The surface covered by this binder was a patch of strands and flanking loops on a cysteine-rich CPCC domain-containing protein from Zavarzinia aquatilis. It mixed hydrophobic side chains with glutamates and accessible backbone. The binder was a 125-residue nanobody, numbered here sequentially along its chain. All structures and binding effects described here were predicted by computation, not measured in a laboratory.

Target, possibly one domain of the full protein: MLKPPYRCPCCRSRTFYEQGGLEICPVCFWEDDGQGDLDADEVHGGPNGSLSLTAARRNYAACGASDPLYQDSVRPLTEDER

Starting nanobody: QVQLVETGGGLVQAGGSLRLSCAASGRTSSIYYTAWFRQAPGTEREFVALISIRGGIGYADSVKGRFVISRDNDKNMAYLQMNSLKSEDTAIYYCGAPTSLYRSSLQRPSYYDYWGQGTQVTVSS

Backbone model:
Amino acid sequence: MLKPPYRCPCCRSRTFYEQGGLEICPVCFWEDDGQGDLDADEVHGGPNGSLSLTAARRNYAACGASDPLYQDSVRPLTEDER
Amino acid sequence: QVQLVETGGGLVQAGGSLRLSCAASGRTSSIYYTAWFRQAPGTEREFVALISIRGGIGYADSVKGRFVISRDNDKNMAYLQMNSLKSEDTAIYYCGAPTSLYRSSLQRPSYYDYWGQGTQVTVSS
């Protein structure tokens, strides 16, 4: 299986095959709605609900998931994903 | 294990509408995406639409504005409302679901491990 070339904007793991493609990151469970650094403070209201990317990044740093509700759905990144 | 069953296909005149259903049974809590693909004779399965467990929705460019995907989590159903149908939409339509979050593109059929039997949609001119 080819390595995913793109990083999740929340946890920075290499887990995405496309940019903005609605992929769910297996490491932090952020769904890629196309947000990045330029609009990180905005709440888009899509699949990530009331979370901005900035809030999701804080959650990841604190508990290992983009949203604490998904702490049981996530896993640590692998070496290939660094 | 997950089982998927498509219903709602049939013969319709161009400009008409059909609503397809995908019923999921078994271990449905592990369905991260439900996707619709279609296949005309002599072609590969082509991505049509997807809906994620979180509610994210994507469409192929060829169906944007005409098709609407939706989901009823209580009934383990996904729906594809197909409007303004064209002869080019004639195909067997399949719903698919993955077993887990794989590191693969969502628009590739290989991402999906479970498939229904397919339902024929035929659009007459």
């Amino acid at each position: 299986m080819l390595k995913p070339p793109y990083r999740c904007p929340c946890c920075r793991s290499r887990t995405f095959y496309e940019q903005g493609g609605l992929e769910i990151c297996p490491v932090c469970f952020w769904e890629d709605d196309g947000q990045g650094d330029l609009d990180a403070d905005e709440v888009h209201g899509g699949p990530n609900g009331s979370l901005s990317l900035t809030a999701a990044r804080r959650n990841y740093a604190a508990c290992g998931a983009s949203d604490p509700l998904y702490q049981d759905s996530v896993r640590p990144l692998t070496e290939d994903e660094r | 294990q997950v089982q998927l069953v498509e219903t709602g296909g049939g013969l319709v005149q161009a400009g008409g509408s059909l609503r397809l259903s995908c019923a999921a049974s078994g271990r449905t809590s592990s369905i991260y995406y439900t996707a619709w693909f279609r296949q005309a004779p002599g072609t590969e399965r082509e991505f049509v639409a997807l809906i994620s467990i979180r509610g994210g929705i994507g469409y192929a460019d060829s169906v944007k504005g005409r098709f609407v995907i939706s989901r009823d989590n209580d009934k383990n159903m996904a729906y594809l409302q197909m409007n303004s149908l064209k002869s080019e939409d004639t195909a067997i339509y399949y719903c698919g679901a993955p077993t887990s979050l794989y590191r693969s593109s969502l628009q590739r059929p290989s991402y999906y491990d479970y498939w229904g039997q397919g339902t024929q949609v035929t659009v007459s001119s």

At the outset, the binder's CDR1 reached the target's L22, I24 and F29. CDR2 met the target around F29, E31, P47, N48 and Y70, while CDR3 stretched from its E18 to its P26 and F29. Each design was built on, and compared with, the best one so far, called the template.

The first design carried Q107Y in CDR3, where the glutamine had no lasting contact with the target. The thing to know about Q107Y is that it was predicted to strengthen the interaction. The tyrosine lay against the target's E18 and G21 and hydrogen-bonded to the G21 backbone. Glycine leaves its backbone exposed, which probably suited a flat ring with a polar tip. This design became the template.

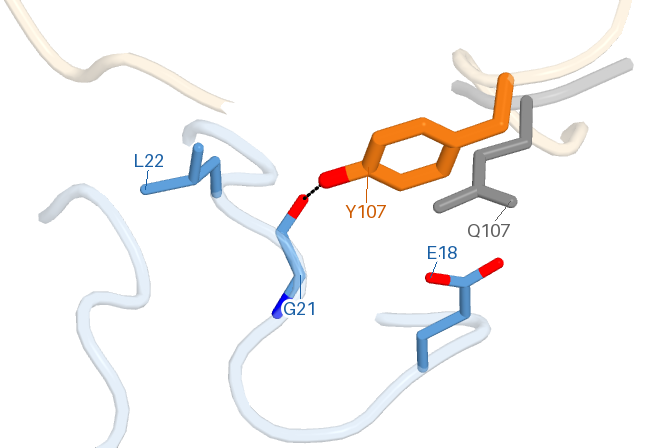
Q107Y beside the target's E18, G21 and L22, with the old side chain gray, the new one orange and target residues blue. Dashes in these pictures mark polar contacts in a single prediction; the discussion ignores those that don't recur across predictions.

G56K replaced a CDR2 glycine that only grazed the target's L22, E31 and P47. The predicted change in binding was a large decrease. No reliable binding arrangement emerged, so the lysine's contacts were unknown. Although the nearby target surface was acidic, there was probably too little room for a long side chain.

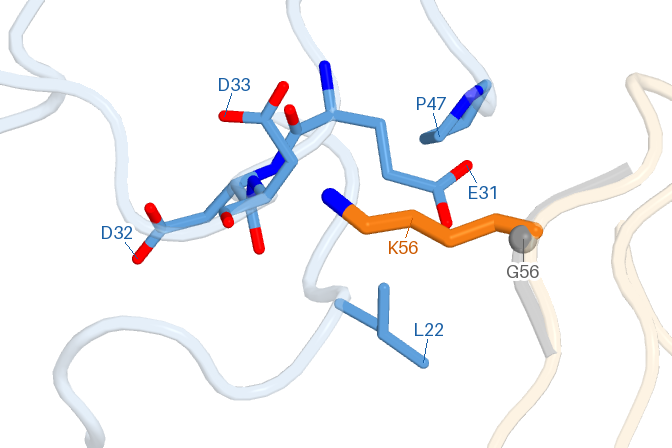
G56K with the target's L22, E31, D32, D33 and P47.

G58L+L101T changed a CDR2 glycine that brushed the target's L22 and a CDR3 leucine that rested on its I24 and P26. Relative to the template, the pair was predicted to bind far worse. The new leucine packed against the target's L22, but the threonine held no contact. The binder's Y107 also left the target's G21, while its Y102 reached the target's Y17. Lost hydrophobic packing was a plausible cause, though this design could not separate the two edits.

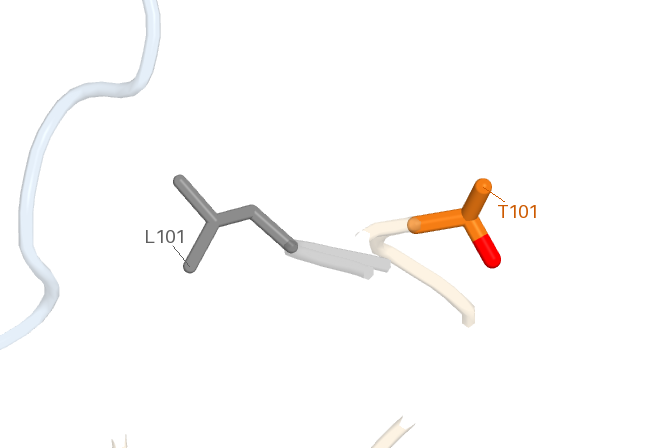
L101T, with no target residue near enough to draw.

L101F came alone, at that same leucine over the target's I24 and P26. With it included, the binder was expected to underperform the template. The phenylalanine touched the same residues, so the contacts did not explain the loss. A rigid ring may have fitted less snugly than a branched aliphatic chain.

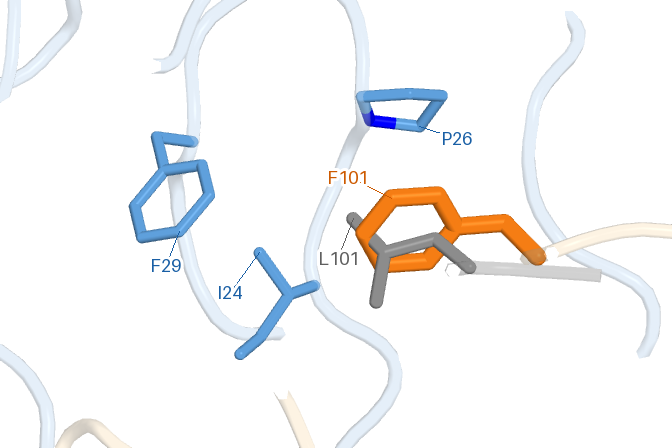
L101F with the target's I24, P26 and F29.

L106Y replaced a CDR3 leucine lying against the target's E23. Introduced into this binder, it was a major predicted setback. The tyrosine kept the E23 contact and added packing and a backbone hydrogen bond at the target's G21, but the binder's Y107 lost both of its interactions with G21. The neighboring tyrosines apparently competed for one site, so the new bond merely displaced an existing one.

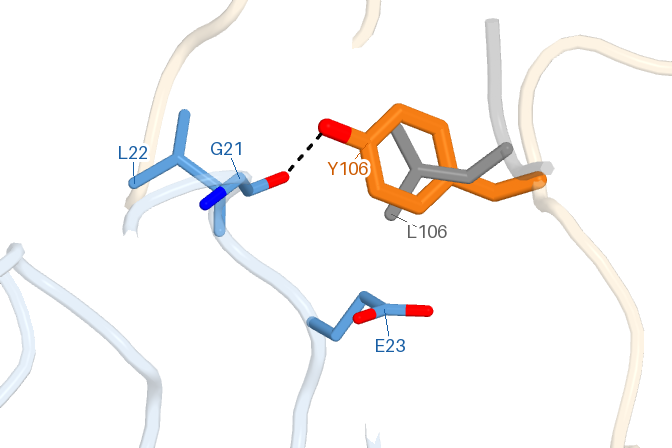
L106Y with the target's G21, L22 and E23.

R103V removed a CDR3 arginine that packed against the target's Y17, made a backbone hydrogen bond with it and formed a salt bridge with the target's E81. The edit was predicted to leave the interaction about as it was, and the template stayed. Valine only skimmed the target's Y17 and E23. The binder's Y102 and S104 picked up the target's E81 and Y17, respectively, and its R54 reached the target's I24. Meanwhile, the binder's Y33 lost its bond to the target's L22, and its Y107 stopped packing on the target's G21. These gains and losses may have balanced.

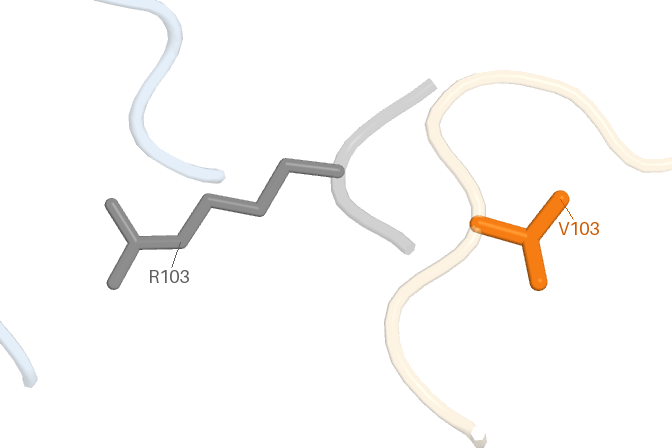
R103V, with no target residue within drawing range.

Y33R changed the CDR1 tyrosine that sat against the target's I24 and hydrogen-bonded to the backbone of its L22 and I24. The computed effect on binding was a steep decrease. The complex could not be modelled with confidence. Arginine can donate hydrogen bonds, but it probably could not replace a ring that both covered a hydrophobic side chain and held a hydroxyl in position.

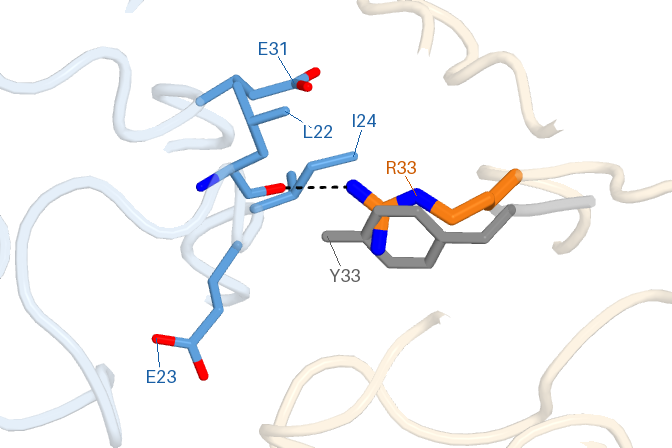
Y33R with the target's L22, E23, I24 and E31.

Y33L+L101F altered both that tyrosine, bonded to the target's L22 and I24, and the leucine on the target's I24 and P26. Compared with the template, this design was predicted to bind much less well. It had no dependable placement on the target. Since L101F alone had kept its contacts and cost less, the missing tyrosine probably added to the damage, although Y33L was not tested separately.

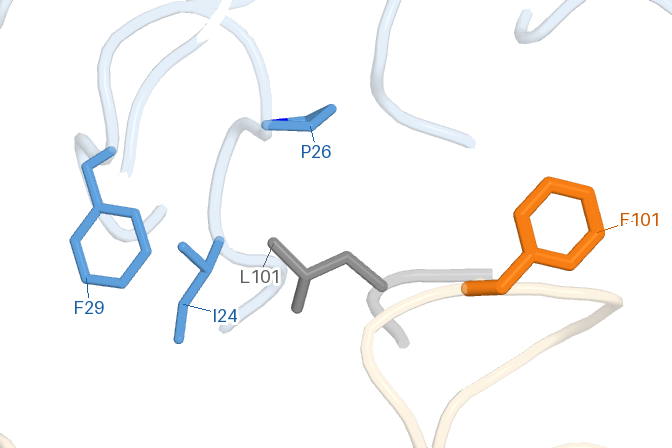
The L101F edit of this pair, with the target's I24, P26 and F29.

L101T was then made by itself, again replacing the leucine on the target's I24 and P26. As long as it was included, the binder was expected to fall far short of the template. Threonine again made no stable contact. The binder's Y33, R54 and Y102 gained packing on the target's E23, I24 and Y17, respectively, while its Y107 left the target's E18. Threonine was probably too short and polar to cover the hydrophobic patch. This edit alone thus sufficed for a large predicted loss, leaving the effect of G58L unresolved.

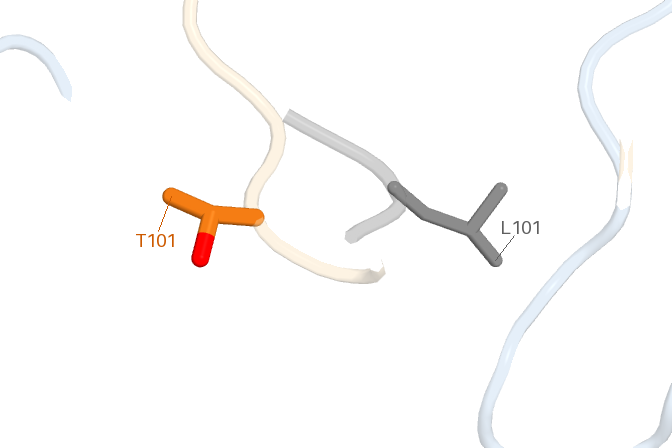
L101T as a single edit, with no target residue close enough to show.

L101Y+S105I changed the leucine on the target's I24 and P26 along with a CDR3 serine that hydrogen-bonded to the target's E18. In this binder, the pair was a severe setback for predicted binding. No trustworthy complex was obtained. Tyrosine may have fitted poorly, as phenylalanine seemed to, and an isoleucine side chain could not bond to a glutamate, but their separate costs were unknown.

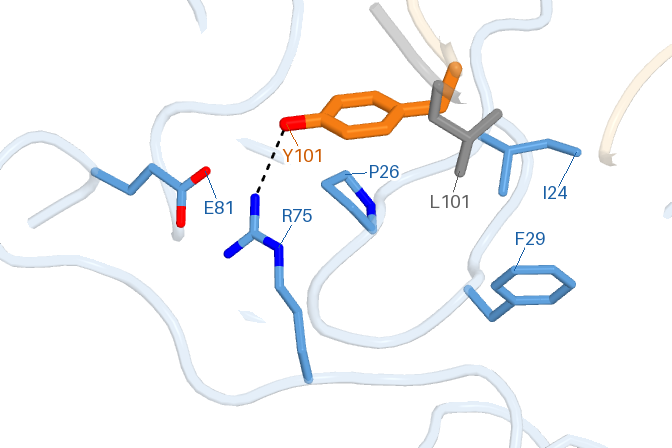
L101Y with the target's I24, P26, F29, R75 and E81.

Y33M returned to the tyrosine that packed on the target's I24 and bonded to its L22 and I24 backbone. The point about Y33M is that it was predicted to weaken the interaction greatly. The binder's position was again uncertain. Methionine offered hydrophobic bulk without a ring or hydroxyl, so, together with the arginine and leucine variants, it suggested a need for tyrosine's particular shape and bonding.

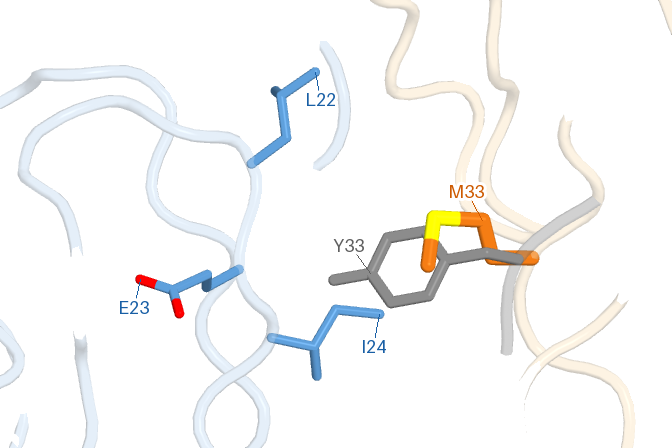
Y33M with the target's L22, E23 and I24.

R103K kept the positive charge of the arginine that contacted the target's Y17 and paired with its E81. The predicted change in binding was essentially none, and the template was retained. Lysine made only glancing contact with the target's Y17, and no salt bridge. Since valine had also been tolerated, that charge pair probably contributed little.

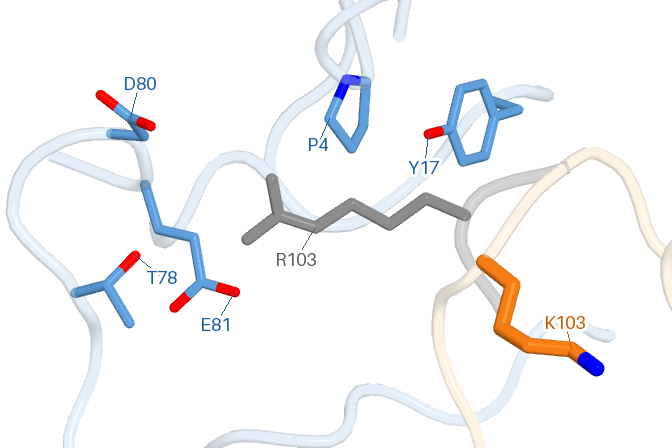
R103K with the target's P4, Y17, T78, D80 and E81.

S52R+R54F changed two CDR2 residues. The serine hydrogen-bonded to the target's E31. The arginine packed against the target's F29, E31, P47 and Y70, and bonded to its N48 and to the backbone of its F29 and P47. Relative to the template, the pair was predicted to bind far more weakly. It yielded no convincing bound structure. Phenylalanine could not supply the arginine's hydrogen bonds, and an arginine may have crowded the serine's site, but neither edit was isolated.

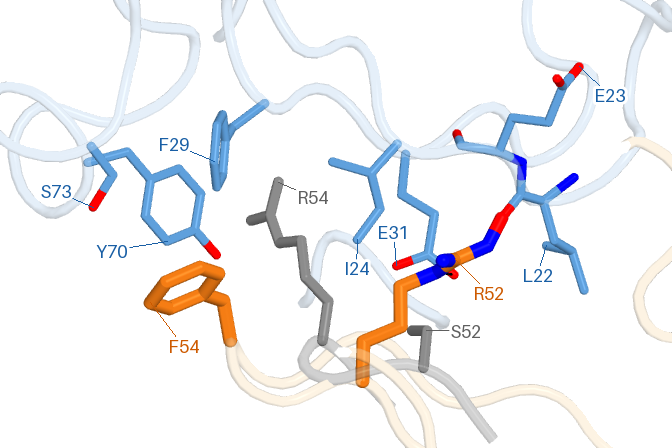
S52R+R54F with the target's L22, E23, I24, F29, E31, Y70 and S73.

P98A+Y102E changed two CDR3 residues, neither in sustained contact with the target. With both included, the binder was expected to outbind the template. Neither new residue made a lasting contact either, so the contacts offered no explanation. A change in the loop's shape or flexibility was possible, and neither edit could be credited alone. This design became the template, carrying Q107Y with it.

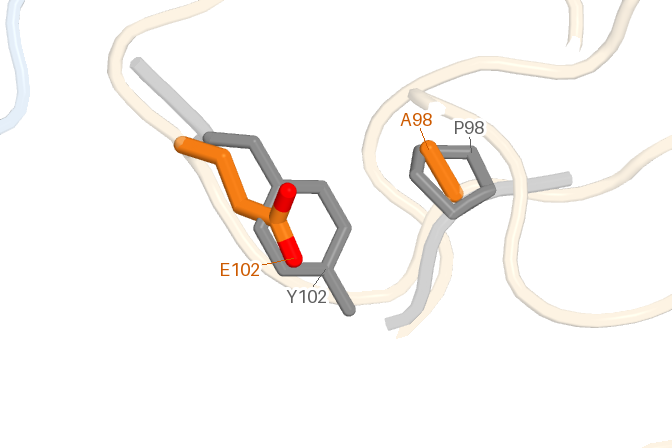
P98A+Y102E, with no target residue near enough to appear.

G56F put a ring at the CDR2 glycine that lightly touched the target's L22, E31 and P47. Introduced into this binder, it was a large predicted setback. The binder could not be placed reliably. Because charged lysine and hydrophobic phenylalanine fared alike, the likely problem was limited space or a backbone shape that needed glycine.

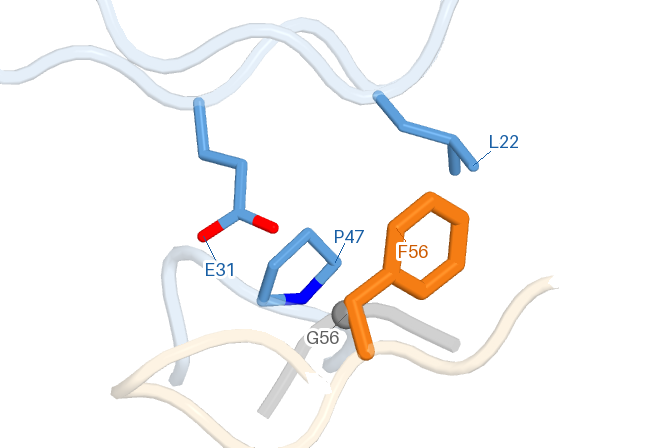
G56F with the target's L22, E31 and P47.

R54V+S104D replaced the arginine bonded to the target's F29, P47 and N48, plus a CDR3 serine that grazed the target's Y17. The thing to know about this pair is that it was predicted to weaken the interaction sharply. Valine retained packing on the target's E31 and P47 but none of the hydrogen bonds, while aspartate still only brushed the target's Y17. The arginine's loss was the likelier cause, although added negative charge near an acidic target may also have mattered.

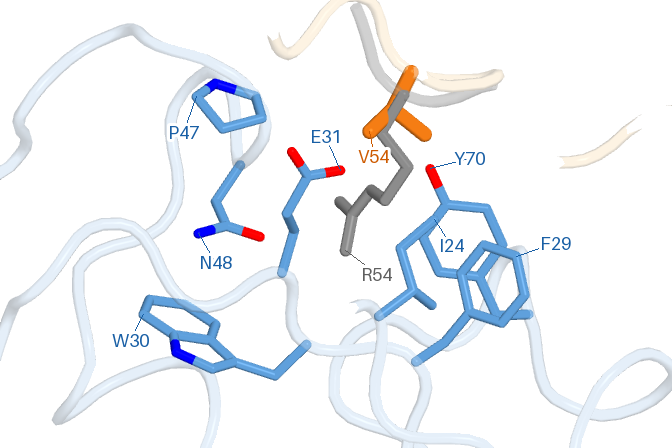
R54V with the target's I24, F29, W30, E31, P47, N48 and Y70.

The best design overall carried P98A+Y102E+Q107Y. It had a confidently modelled interface and was predicted to bind far better than the starting nanobody.

Its sequence: QVQLVETGGGLVQAGGSLRLSCAASGRTSSIYYTAWFRQAPGTEREFVALISIRGGIGYADSVKGRFVISRDNDKNMAYLQMNSLKSEDTAIYYCGAATSLERSSLYRPSYYDYWGQGTQVTVSS

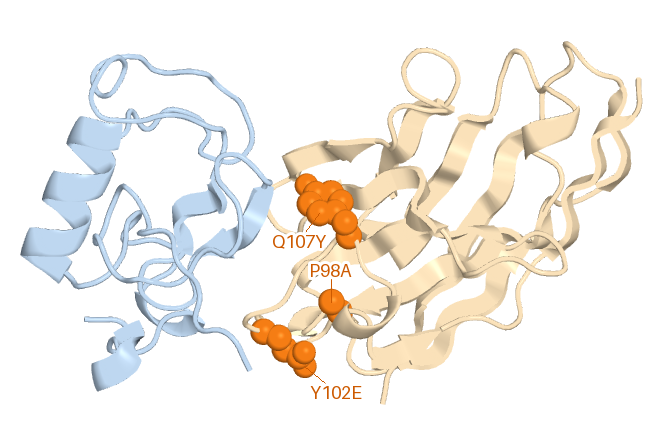
The whole final complex, with the target pale blue, the binder pale orange and side chains differing from the start as orange spheres.

For this target, the predictions favored a binder that combined hydrophobic packing with hydrogen bonds to exposed backbone. They favored tyrosine at binder position 33, against the target's L22 and I24, and at 107, against its E18 and G21. Leucine suited binder position 101, over the target's I24, P26 and F29, and 106, beside its E23. The binder's R54, bonded to the target's F29, P47 and N48, and its S52, bonded to the target's E31, appeared worth keeping, though they were changed only in paired edits. The binder's Y32 also covered the target's F29 but went untested.

Binder position 103 tolerated valine or lysine, and A98 with E102 was favored as a pair. The predictions argued against bulk in place of the binder's G56, losing its Y33, a short polar or aromatic residue at its position 101, and a tyrosine at 106 competing with the one at 107.